The target is a nucleotide-binding protein from the Microgenomates group, and the sequence shown may be only one domain of it.

Target sequence: MIRVVLDTNVLISALISKSSAPQKLYRAFTKQRFLLIASPLILEEVEDVINRERLIKYHKLTPKQRRIMEQLAELSYVVLGTVSSEELVVQRDPEDDKFLWCAIEGKADYIISGDHHLLDLKEYEGVKILSPHDFLTILEKNQ

The binder is a minibinder, a small protein built from three helices.

Starting design: NEDAERFKALMKEARRLVREGADRRELERIADEMEGLDVFSIAARIFLNALIQYIREQREEEQ

The two are predicted to dock like this:
Amino acid sequence: MIRVVLDTNVLISALISKSSAPQKLYRAFTKQRFLLIASPLILEEVEDVINRERLIKYHKLTPKQRRIMEQLAELSYVVLGTVSSEELVVQRDPEDDKFLWCAIEGKADYIISGDHHLLDLKEYEGVKILSPHDFLTILEKNQ
Amino acid sequence: NEDAERFKALMKEARRLVREGADRRELERIADEMEGLDVFSIAARIFLNALIQYIREQREEEQ
């Protein structure tokens, strides 16, 4: 099974966007056509983004947000987040290093990102970095 | 709130202990304390489940 890290923007888009490409990615995830690799830092960021102002006010997820986080828990492989480095790999966007660390710890085949800082690396320690479009092309070939 | 802060501290300690190759029983103590905290974050509960699974795998490797 293909092991994949999604950057936070791609993951959130897949979870909440009604656009065709994010929806295809979400369906592939729920049908287990790839294994999503995640880390605590990534999941905390997703939870924070989907709960922005409401979490501050009510301390609770909406039913839809809860279902999203529960699907992530059920269908993802979650690493402990023990791999990290003090040295920055992505100098212009150091927040992106968490996806590289997650991918290394989880032995991912791909990182999927729309961010050119990550895409310009092309590959990091055997992990290939693809756009969402290129990844969906791979998934469609492997049907 | 206080439980959430304690949970985050335990997460950091658990990751440190794993990196240092600490005894499985130290990780079990951490997980037991985390289970007793009242934390609403699903991401936090997911971490705890991953830690419990890691501990189980370590126990199996010791055999």

The site on the target combines two kinds of surface. One is helical: P40, L43, E44 and E47 lie along one stretch, and R66, M69, E70 and A73 along another. The other is made of loops, with Y58, H59 and L61 on one side and V78, L80, G81, T82, S84 and E87 on the other. Greasy side chains therefore sit close to acidic ones, and the loops also offer backbone groups that can hydrogen-bond.

The starting design meets this site with helices 1 and 3. On helix 1, R15 lies against L80, G81 and T82, while V18 and R19 touch T82. On helix 3, I42 reaches L61, R66 and M69; A43 sits against L43 and E44; I46 contacts L43, A73 and V78; F47 covers P40 and L80; and L51 and Y54 also meet L80. Around the start of helix 3, S41 hydrogen-bonds to the target's E47, as do the backbones of I42 and A43.

All structures and binding outcomes here are model predictions, and experiments might show something different. Each mutant is compared with the parent, meaning the best design so far.

## S41L and L51T

This mutant carries two mutations: S41L, in the loop before helix 3, and L51T, further along that helix. It is a poorer predicted binder than the starting design, which stays the parent.

In the parent, S41 hydrogen-bonds to the target's E47 and L51 rests against L80. The mutant's predicted complex is too uncertain to show what replaces these contacts. A likely factor is polarity: leucine's side chain cannot hydrogen-bond to E47. L51T also trades a greasy residue for a smaller, more polar one, and the pair cannot be separated.

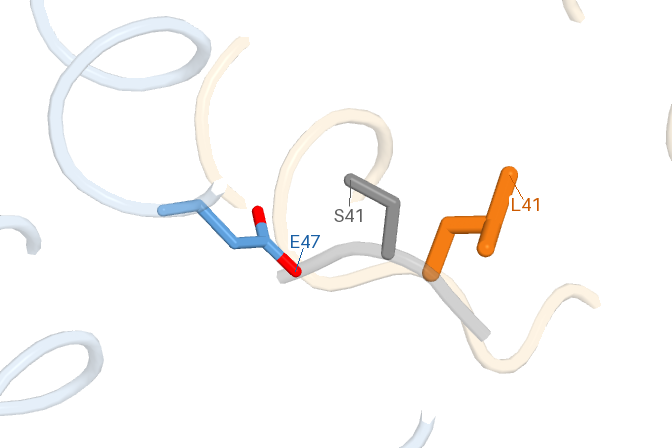
Close-up of S41L beside the target's E47, with the old side chain in gray, the new one in orange and the target residue in blue. Throughout, dashed lines are the polar contacts of just the one model drawn; only those that persist from model to model count as bonds in the text.

## M11V, R15L, I42R and F47Y

Here M11V and R15L change helix 1, while I42R and F47Y change helix 3. The result is again a poorer predicted binder, and the parent is unchanged.

Before mutation, I42 fills a space among L61, R66 and M69, F47 covers P40 and L80, R15 lies along L80, G81 and T82, and M11 only grazes P40. No reliable arrangement is predicted afterwards. One plausible problem is charge, since I42R brings a positive side chain to a partly greasy area that already contains the target's R66. The other mutations may contribute as well.

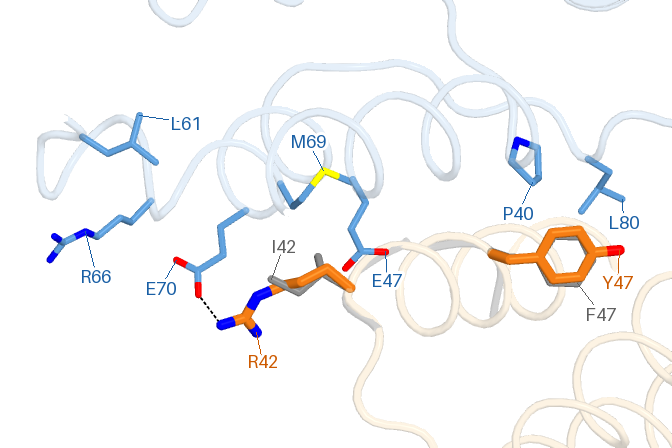
Close-up of I42R and F47Y, with target residues P40, E47, L61, R66, M69, E70 and L80.

## R19Q and A50G

R19Q lies on helix 1, facing the T82 loop, and A50G lies on helix 3, near V78 and L80. Together they make a poorer predicted binder, so the starting design remains the parent.

Q19 does form something new: its side chain hydrogen-bonds to the backbone of T82 while still touching that residue. Elsewhere, though, R15 and L51 lose contact with L80, and I42 loses L61. Glycine makes helices more flexible, which may be part of the reason, but the effect of A50G is not isolated from that of R19Q. A new hydrogen bond does not guarantee a better interface.

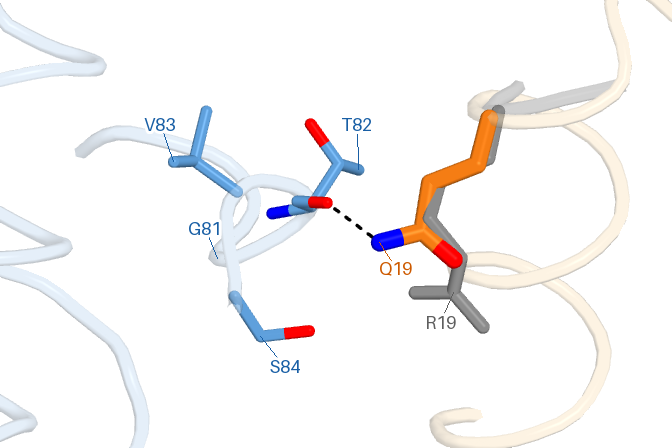
Close-up of R19Q, with target residues G81, T82, V83 and S84.

## R15N and R19Q

Both mutations, R15N and R19Q, are on the face of helix 1 that meets the target's loops. This mutant is a poorer predicted binder too, and it is not carried forward.

The parent's arginines lie over this loop, R15 against L80, G81 and T82, and R19 against T82. With both replaced, the model gives no dependable view of the interface. Asparagine is much shorter than arginine, so N15 may reach the loop less well. R19Q changes at the same time, so the loss cannot be assigned to either position.

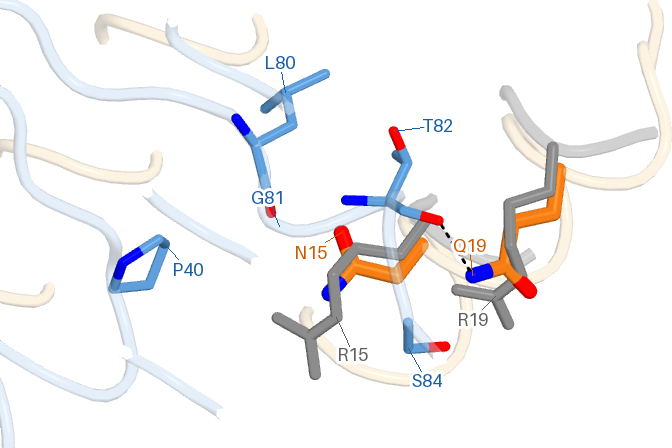
Close-up of R15N and R19Q, with target residues P40, L80, G81, T82 and S84.

## A43S

A43S is a single mutation near the start of helix 3, where the binder lies close to a target helix. It leaves predicted binding about the same, and the parent is kept.

S43 preserves everything A43 does: it sits against L43 and E44, and its backbone still hydrogen-bonds to E47. The serine side chain adds a hydrogen bond of its own to E47. That addition brings no clear gain, perhaps because a polar group must give up water to make it. The position evidently tolerates a residue only slightly larger than alanine.

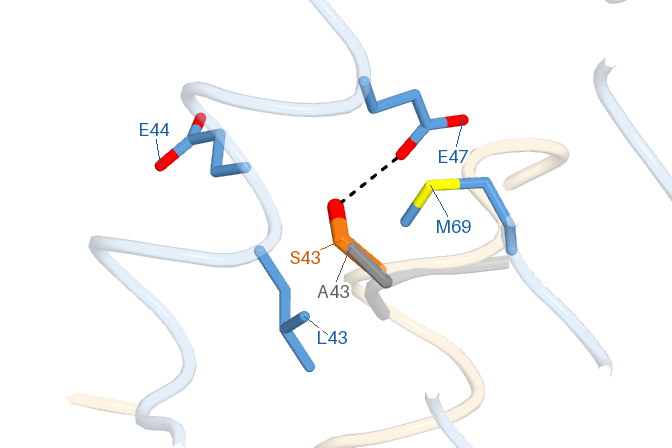
Close-up of A43S, with target residues L43, E44, E47 and M69.

## I42M

I42M changes one greasy residue for another at the start of helix 3. The mutant is a better predicted binder and becomes the new parent.

M42 keeps the contacts of I42 with L61, R66 and M69, as well as the backbone hydrogen bond to E47. It also reaches E70. Methionine is longer and more flexible than isoleucine, which probably helps it follow this uneven surface while remaining uncharged. As the only mutation, I42M accounts for the predicted gain.

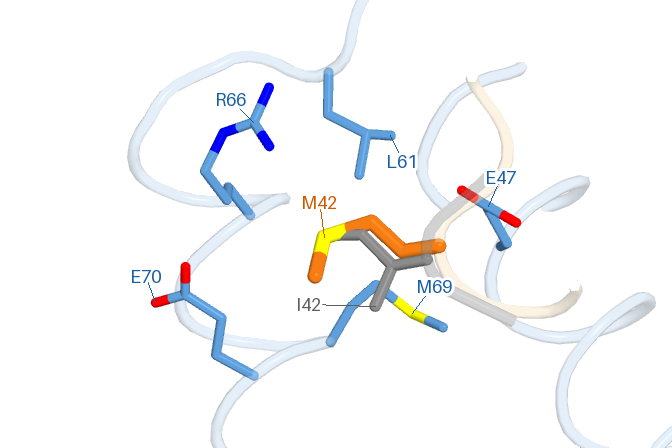
Close-up of I42M, with target residues E47, L61, R66, M69 and E70.

## R15Q and R19K

R15Q and R19K return to the helix 1 face beside the target's L80 to S84 loop. The pair gives a better predicted binder, and both mutations pass into the new parent.

In the previous parent, R15 touches G81 and T82, and R19 touches T82. Q15 instead hydrogen-bonds through its side chain to the backbone of L80 and stays against G81. K19 makes only slight contact with T82 and S84, while the neighboring V18 now also meets L80. Glutamine's polar end suits exposed backbone groups, a likely source of the improvement, though the share due to R19K is unknown.

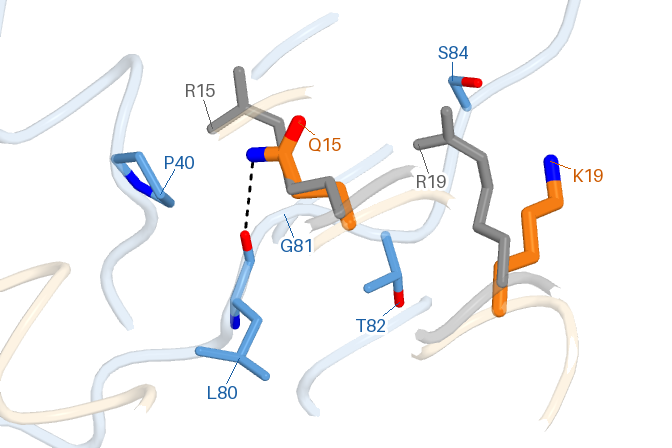
Close-up of R15Q and R19K, with target residues P40, L80, G81, T82 and S84.

## L51F

L51F enlarges a greasy side chain on helix 3, next to the target's L80. Predicted binding is about the same, so the parent keeps its leucine.

L51 and F51 both rest against L80, and no other contact changes. The aromatic ring is bigger but finds no additional target residue, which fits the lack of a clear difference. Either greasy side chain appears acceptable here.

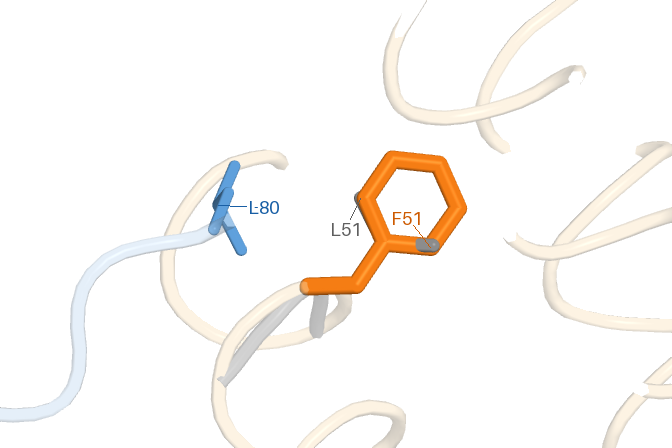
Close-up of L51F beside the target's L80.

## I46L

I46L is a subtle mutation in the middle of helix 3: the two side chains have the same number of atoms but branch differently. The mutant is a poorer predicted binder and is set aside.

L46 still touches L43, A73 and V78, just as I46 does. The differences appear around it. M42 loses L61 and R66 and moves against E47, while M11 gains P40 and K19 gains T82. The altered shape at position 46 may shift how the helix rests on the target, at the expense of M42's contacts.

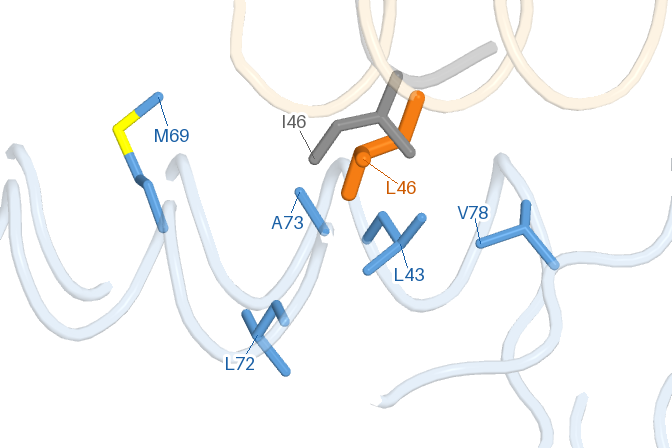
Close-up of I46L, with target residues L43, M69, L72, A73 and V78.

## I46F

I46F places a large aromatic ring at the same point on helix 3. It too is a poorer predicted binder, and I46 stays in the parent.

F46 keeps L43 and A73, gives up V78, and reaches M69 and L72. Once more M42 loses L61 and R66, while K19 gains T82. The ring's extra bulk probably disturbs the fit around it, so its new greasy contacts do not pay for the change.

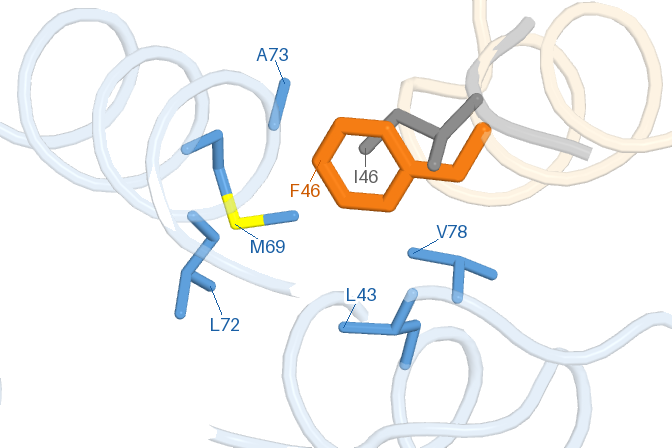
Close-up of I46F, with target residues L43, M69, L72, A73 and V78.

## A43I

A43I puts a bulky, branched side chain where alanine sits close to L43 and E44. The mutant is a poorer predicted binder, and the parent does not change.

I43 still touches L43 and E44, but its backbone no longer hydrogen-bonds to E47. S41 loses its hydrogen bond to E47 as well, and on helix 1 Q15 comes away from G81 and V18 from L80. The simplest inference is that isoleucine is too large here and holds the binder slightly away from the target.

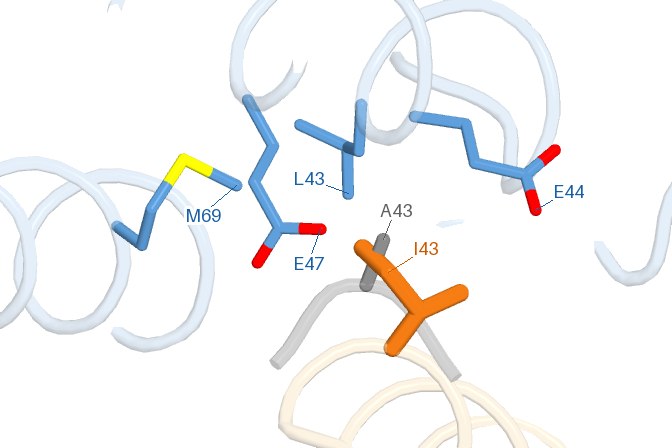
Close-up of A43I, with target residues L43, E44, E47 and M69.

## K8R, M11R, E33Q and A44L

K8R and M11R are on helix 1, E33Q is on helix 2 and A44L is on helix 3. The combination is a better predicted binder and becomes the new parent.

K8 has no steady contact with the target, and M11 only skims P40. After mutation, R8 and R11 both form salt bridges with E44, and R11 also lies against P40. L44 covers part of E44, where A44 touches nothing, and A43 gains contact with E47. Residue 33 stays clear of the target throughout. Opposite charges offer a natural explanation for the gain, but the mutations arrive together and none can claim it alone.

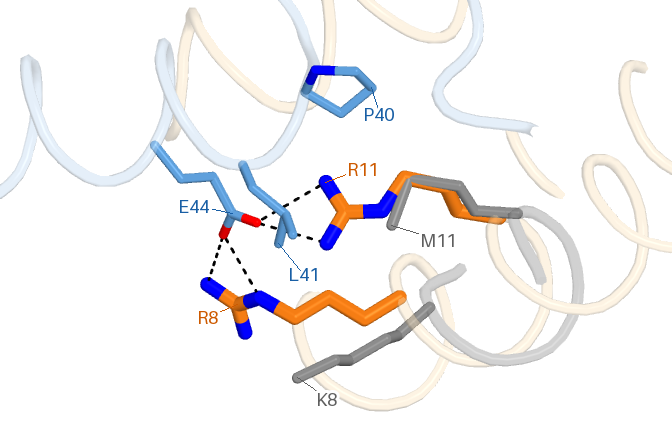
Close-up of K8R and M11R, with target residues P40, L41 and E44.

## F40Y and L44I

F40Y alters the loop before helix 3, and L44I alters the helix beside E44. This mutant is a poorer predicted binder, so F40 and L44 remain.

F40 hardly meets Y58 and H59, whereas Y40 settles against H59. I44 still touches E44 as L44 does, and both Q15 and K19 gain T82. These contacts look at least as full as before, so they do not explain the decline. Nor can it be traced to one of the two mutations.

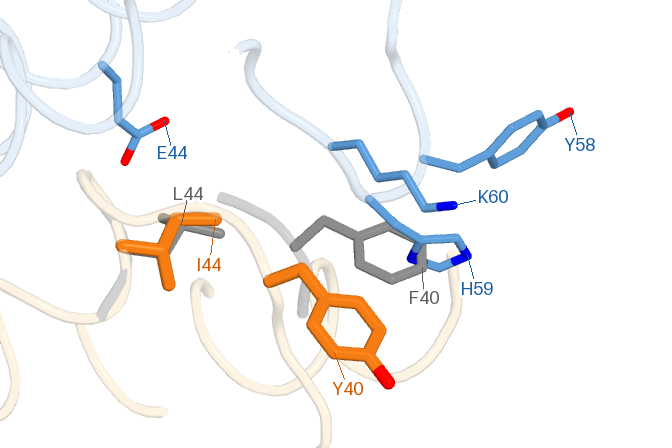
Close-up of F40Y and L44I, with target residues E44, Y58, H59 and K60.

## Q15F, M42Q, A43Y and L44I

Q15F changes helix 1, while M42Q, A43Y and L44I change neighboring positions on helix 3. The mutant is a far poorer predicted binder, and none of these mutations is kept.

The parent has Q15 hydrogen-bonded to the backbone of L80 and G81, M42 spread over L61, R66, M69 and E70, A43 close to L43, E44 and E47, and L44 against E44. The model cannot place the mutant convincingly on this site. Tyrosine's size is a reasonable suspect, because A43 has so little room around it, but the other mutations may be just as damaging.

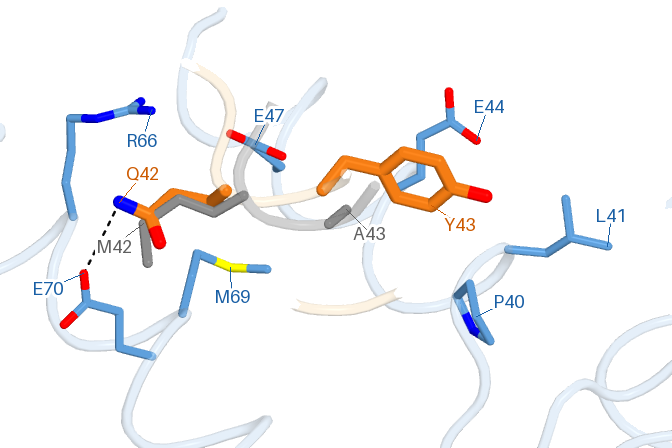
Close-up of M42Q and A43Y, with target residues P40, L41, E44, E47, R66, M69 and E70.

## Q15N, V18L, A43I and F47L

Q15N and V18L are on helix 1; A43I and F47L are on helix 3. Together they give a far poorer predicted binder, and the parent stands.

Several established contacts are at stake: Q15 with the L80 and G81 backbone, V18 with L80 and T82, A43 with E47 and its neighbors, and F47 with P40 and L80. No trustworthy interface is predicted after the mutations. The bulk of A43I probably contributes, since that mutation is unfavorable on its own in an earlier parent. How much the others add is unclear.

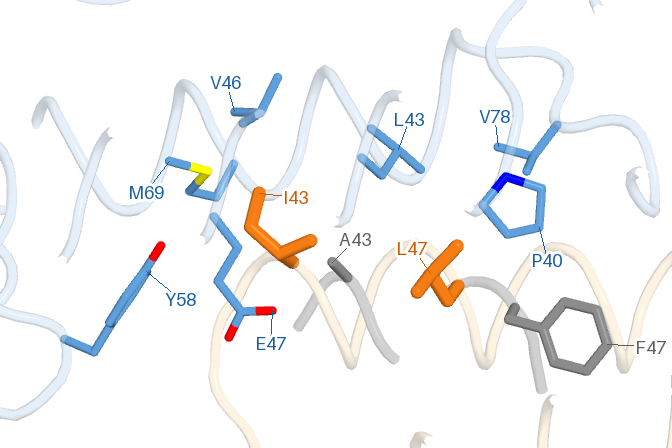
Close-up of A43I and F47L, with target residues P40, L43, V46, E47, Y58, M69 and V78.

## R11H, Q15M, K19T and M42K

R11H, Q15M and K19T run along helix 1, and M42K sits at the start of helix 3. This is another far poorer predicted binder, and it is not carried forward.

In the parent, R11 pairs with E44 and K19 with E87, both through salt bridges. Q15 hydrogen-bonds to the loop backbone, and M42 covers its mostly greasy patch. The mutant has no clearly predicted interface. Threonine is uncharged, so K19T cannot keep the salt bridge with E87, which may account for part of the loss. The rest cannot be divided among the mutations.

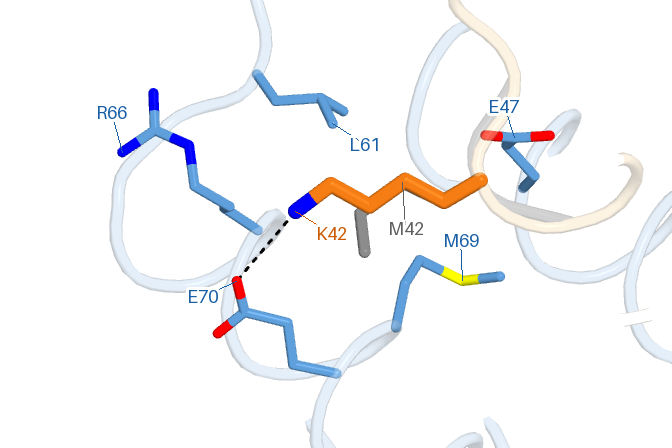
Close-up of M42K, with target residues E47, L61, R66, M69 and E70.

## E57V

E57V replaces an acidic residue with a greasy one near the end of helix 3. Predicted binding is about the same, and the parent keeps E57.

Neither side chain has steady contact with the target. A large change in chemistry therefore has little visible effect, most likely because the position lies outside the interface.

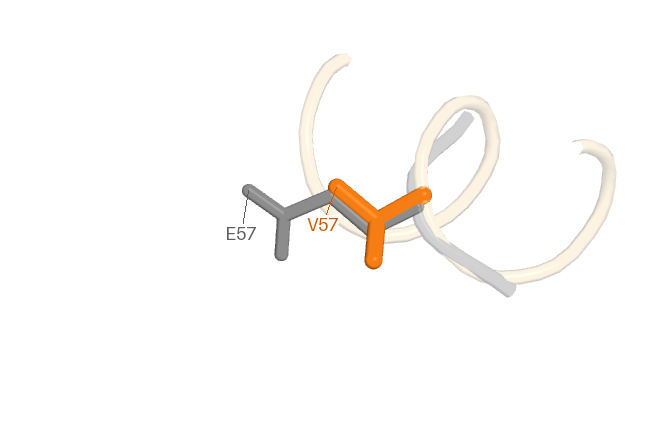
Close-up of E57V, with no target residue close enough to be drawn.

## R8V and F40K

R8V is on helix 1, near E44, and F40K is in the loop near Y58 and H59. The mutant binds about as well as the parent, by prediction, and does not replace it.

V8 loses the salt bridge with E44, and K40 loses even the light contact that F40 has. M42 also comes away from L61, and L44 from E44. That these losses cost so little is not explained by the contacts. One possibility is that R11, still positively charged, is enough to answer E44.

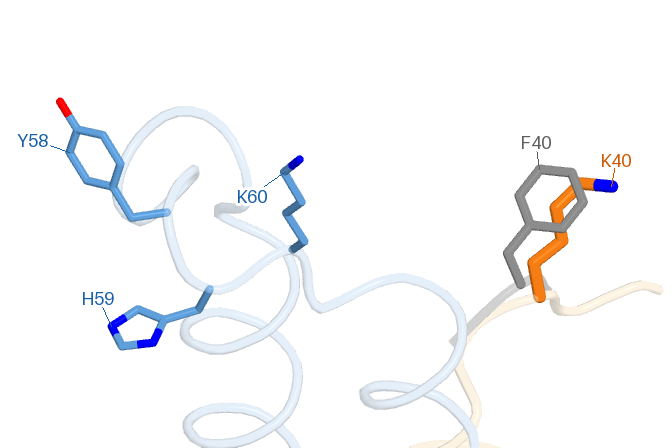
Close-up of F40K, with target residues Y58, H59 and K60.

## The final design

The best design is the parent that stands at the end, created when K8R, M11R, E33Q and A44L join I42M, R15Q and R19K. It is a far better predicted binder than the starting design.

Final design: NEDAERFRALRKEAQRLVKEGADRRELERIADQMEGLDVFSMALRIFLNALIQYIREQREEEQ

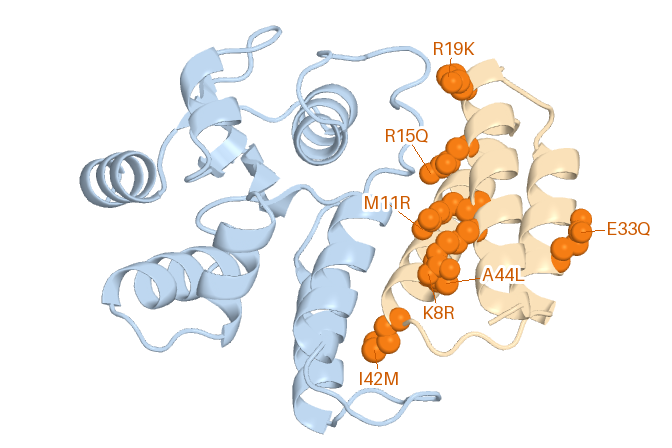
The whole final complex, with the target in pale blue, the binder in pale orange and the side chains that differ from the starting design as orange spheres.

## What this target wants from a binder

The predictions favor a binder whose third helix supplies a closely fitted greasy surface and whose first helix supplies polar and positive groups.

On helix 3, position 42 wants a long, flexible, uncharged side chain. Methionine improves on isoleucine by itself, while arginine, glutamine and lysine appear only in combinations that do worse. Position 43 needs to stay small: alanine and serine are about equal, and isoleucine is unfavorable even alone. Position 46 prefers isoleucine to both leucine and phenylalanine, so shape matters there as well as greasiness. F47 belongs to every successful design, and its replacements occur only in losing groups. At position 51, leucine and phenylalanine serve equally well.

On helix 1, glutamine at 15 suits the exposed backbone of L80 and G81, and lysine at 19 can pair with E87. They enter together, so their separate values remain open. Arginine at 11 answers the acidic E44. Arginine at 8 can do so too, but seems less necessary, with the caution that R8V is tested only alongside F40K.

S41 is worth keeping for its hydrogen bond to E47, though its loss is tested only together with L51T. What to avoid most clearly is bulk at 43 and a change of shape at 46. It is also wise not to alter several contact positions at once, and not to judge a mutation by one new contact when its neighbors may lose theirs.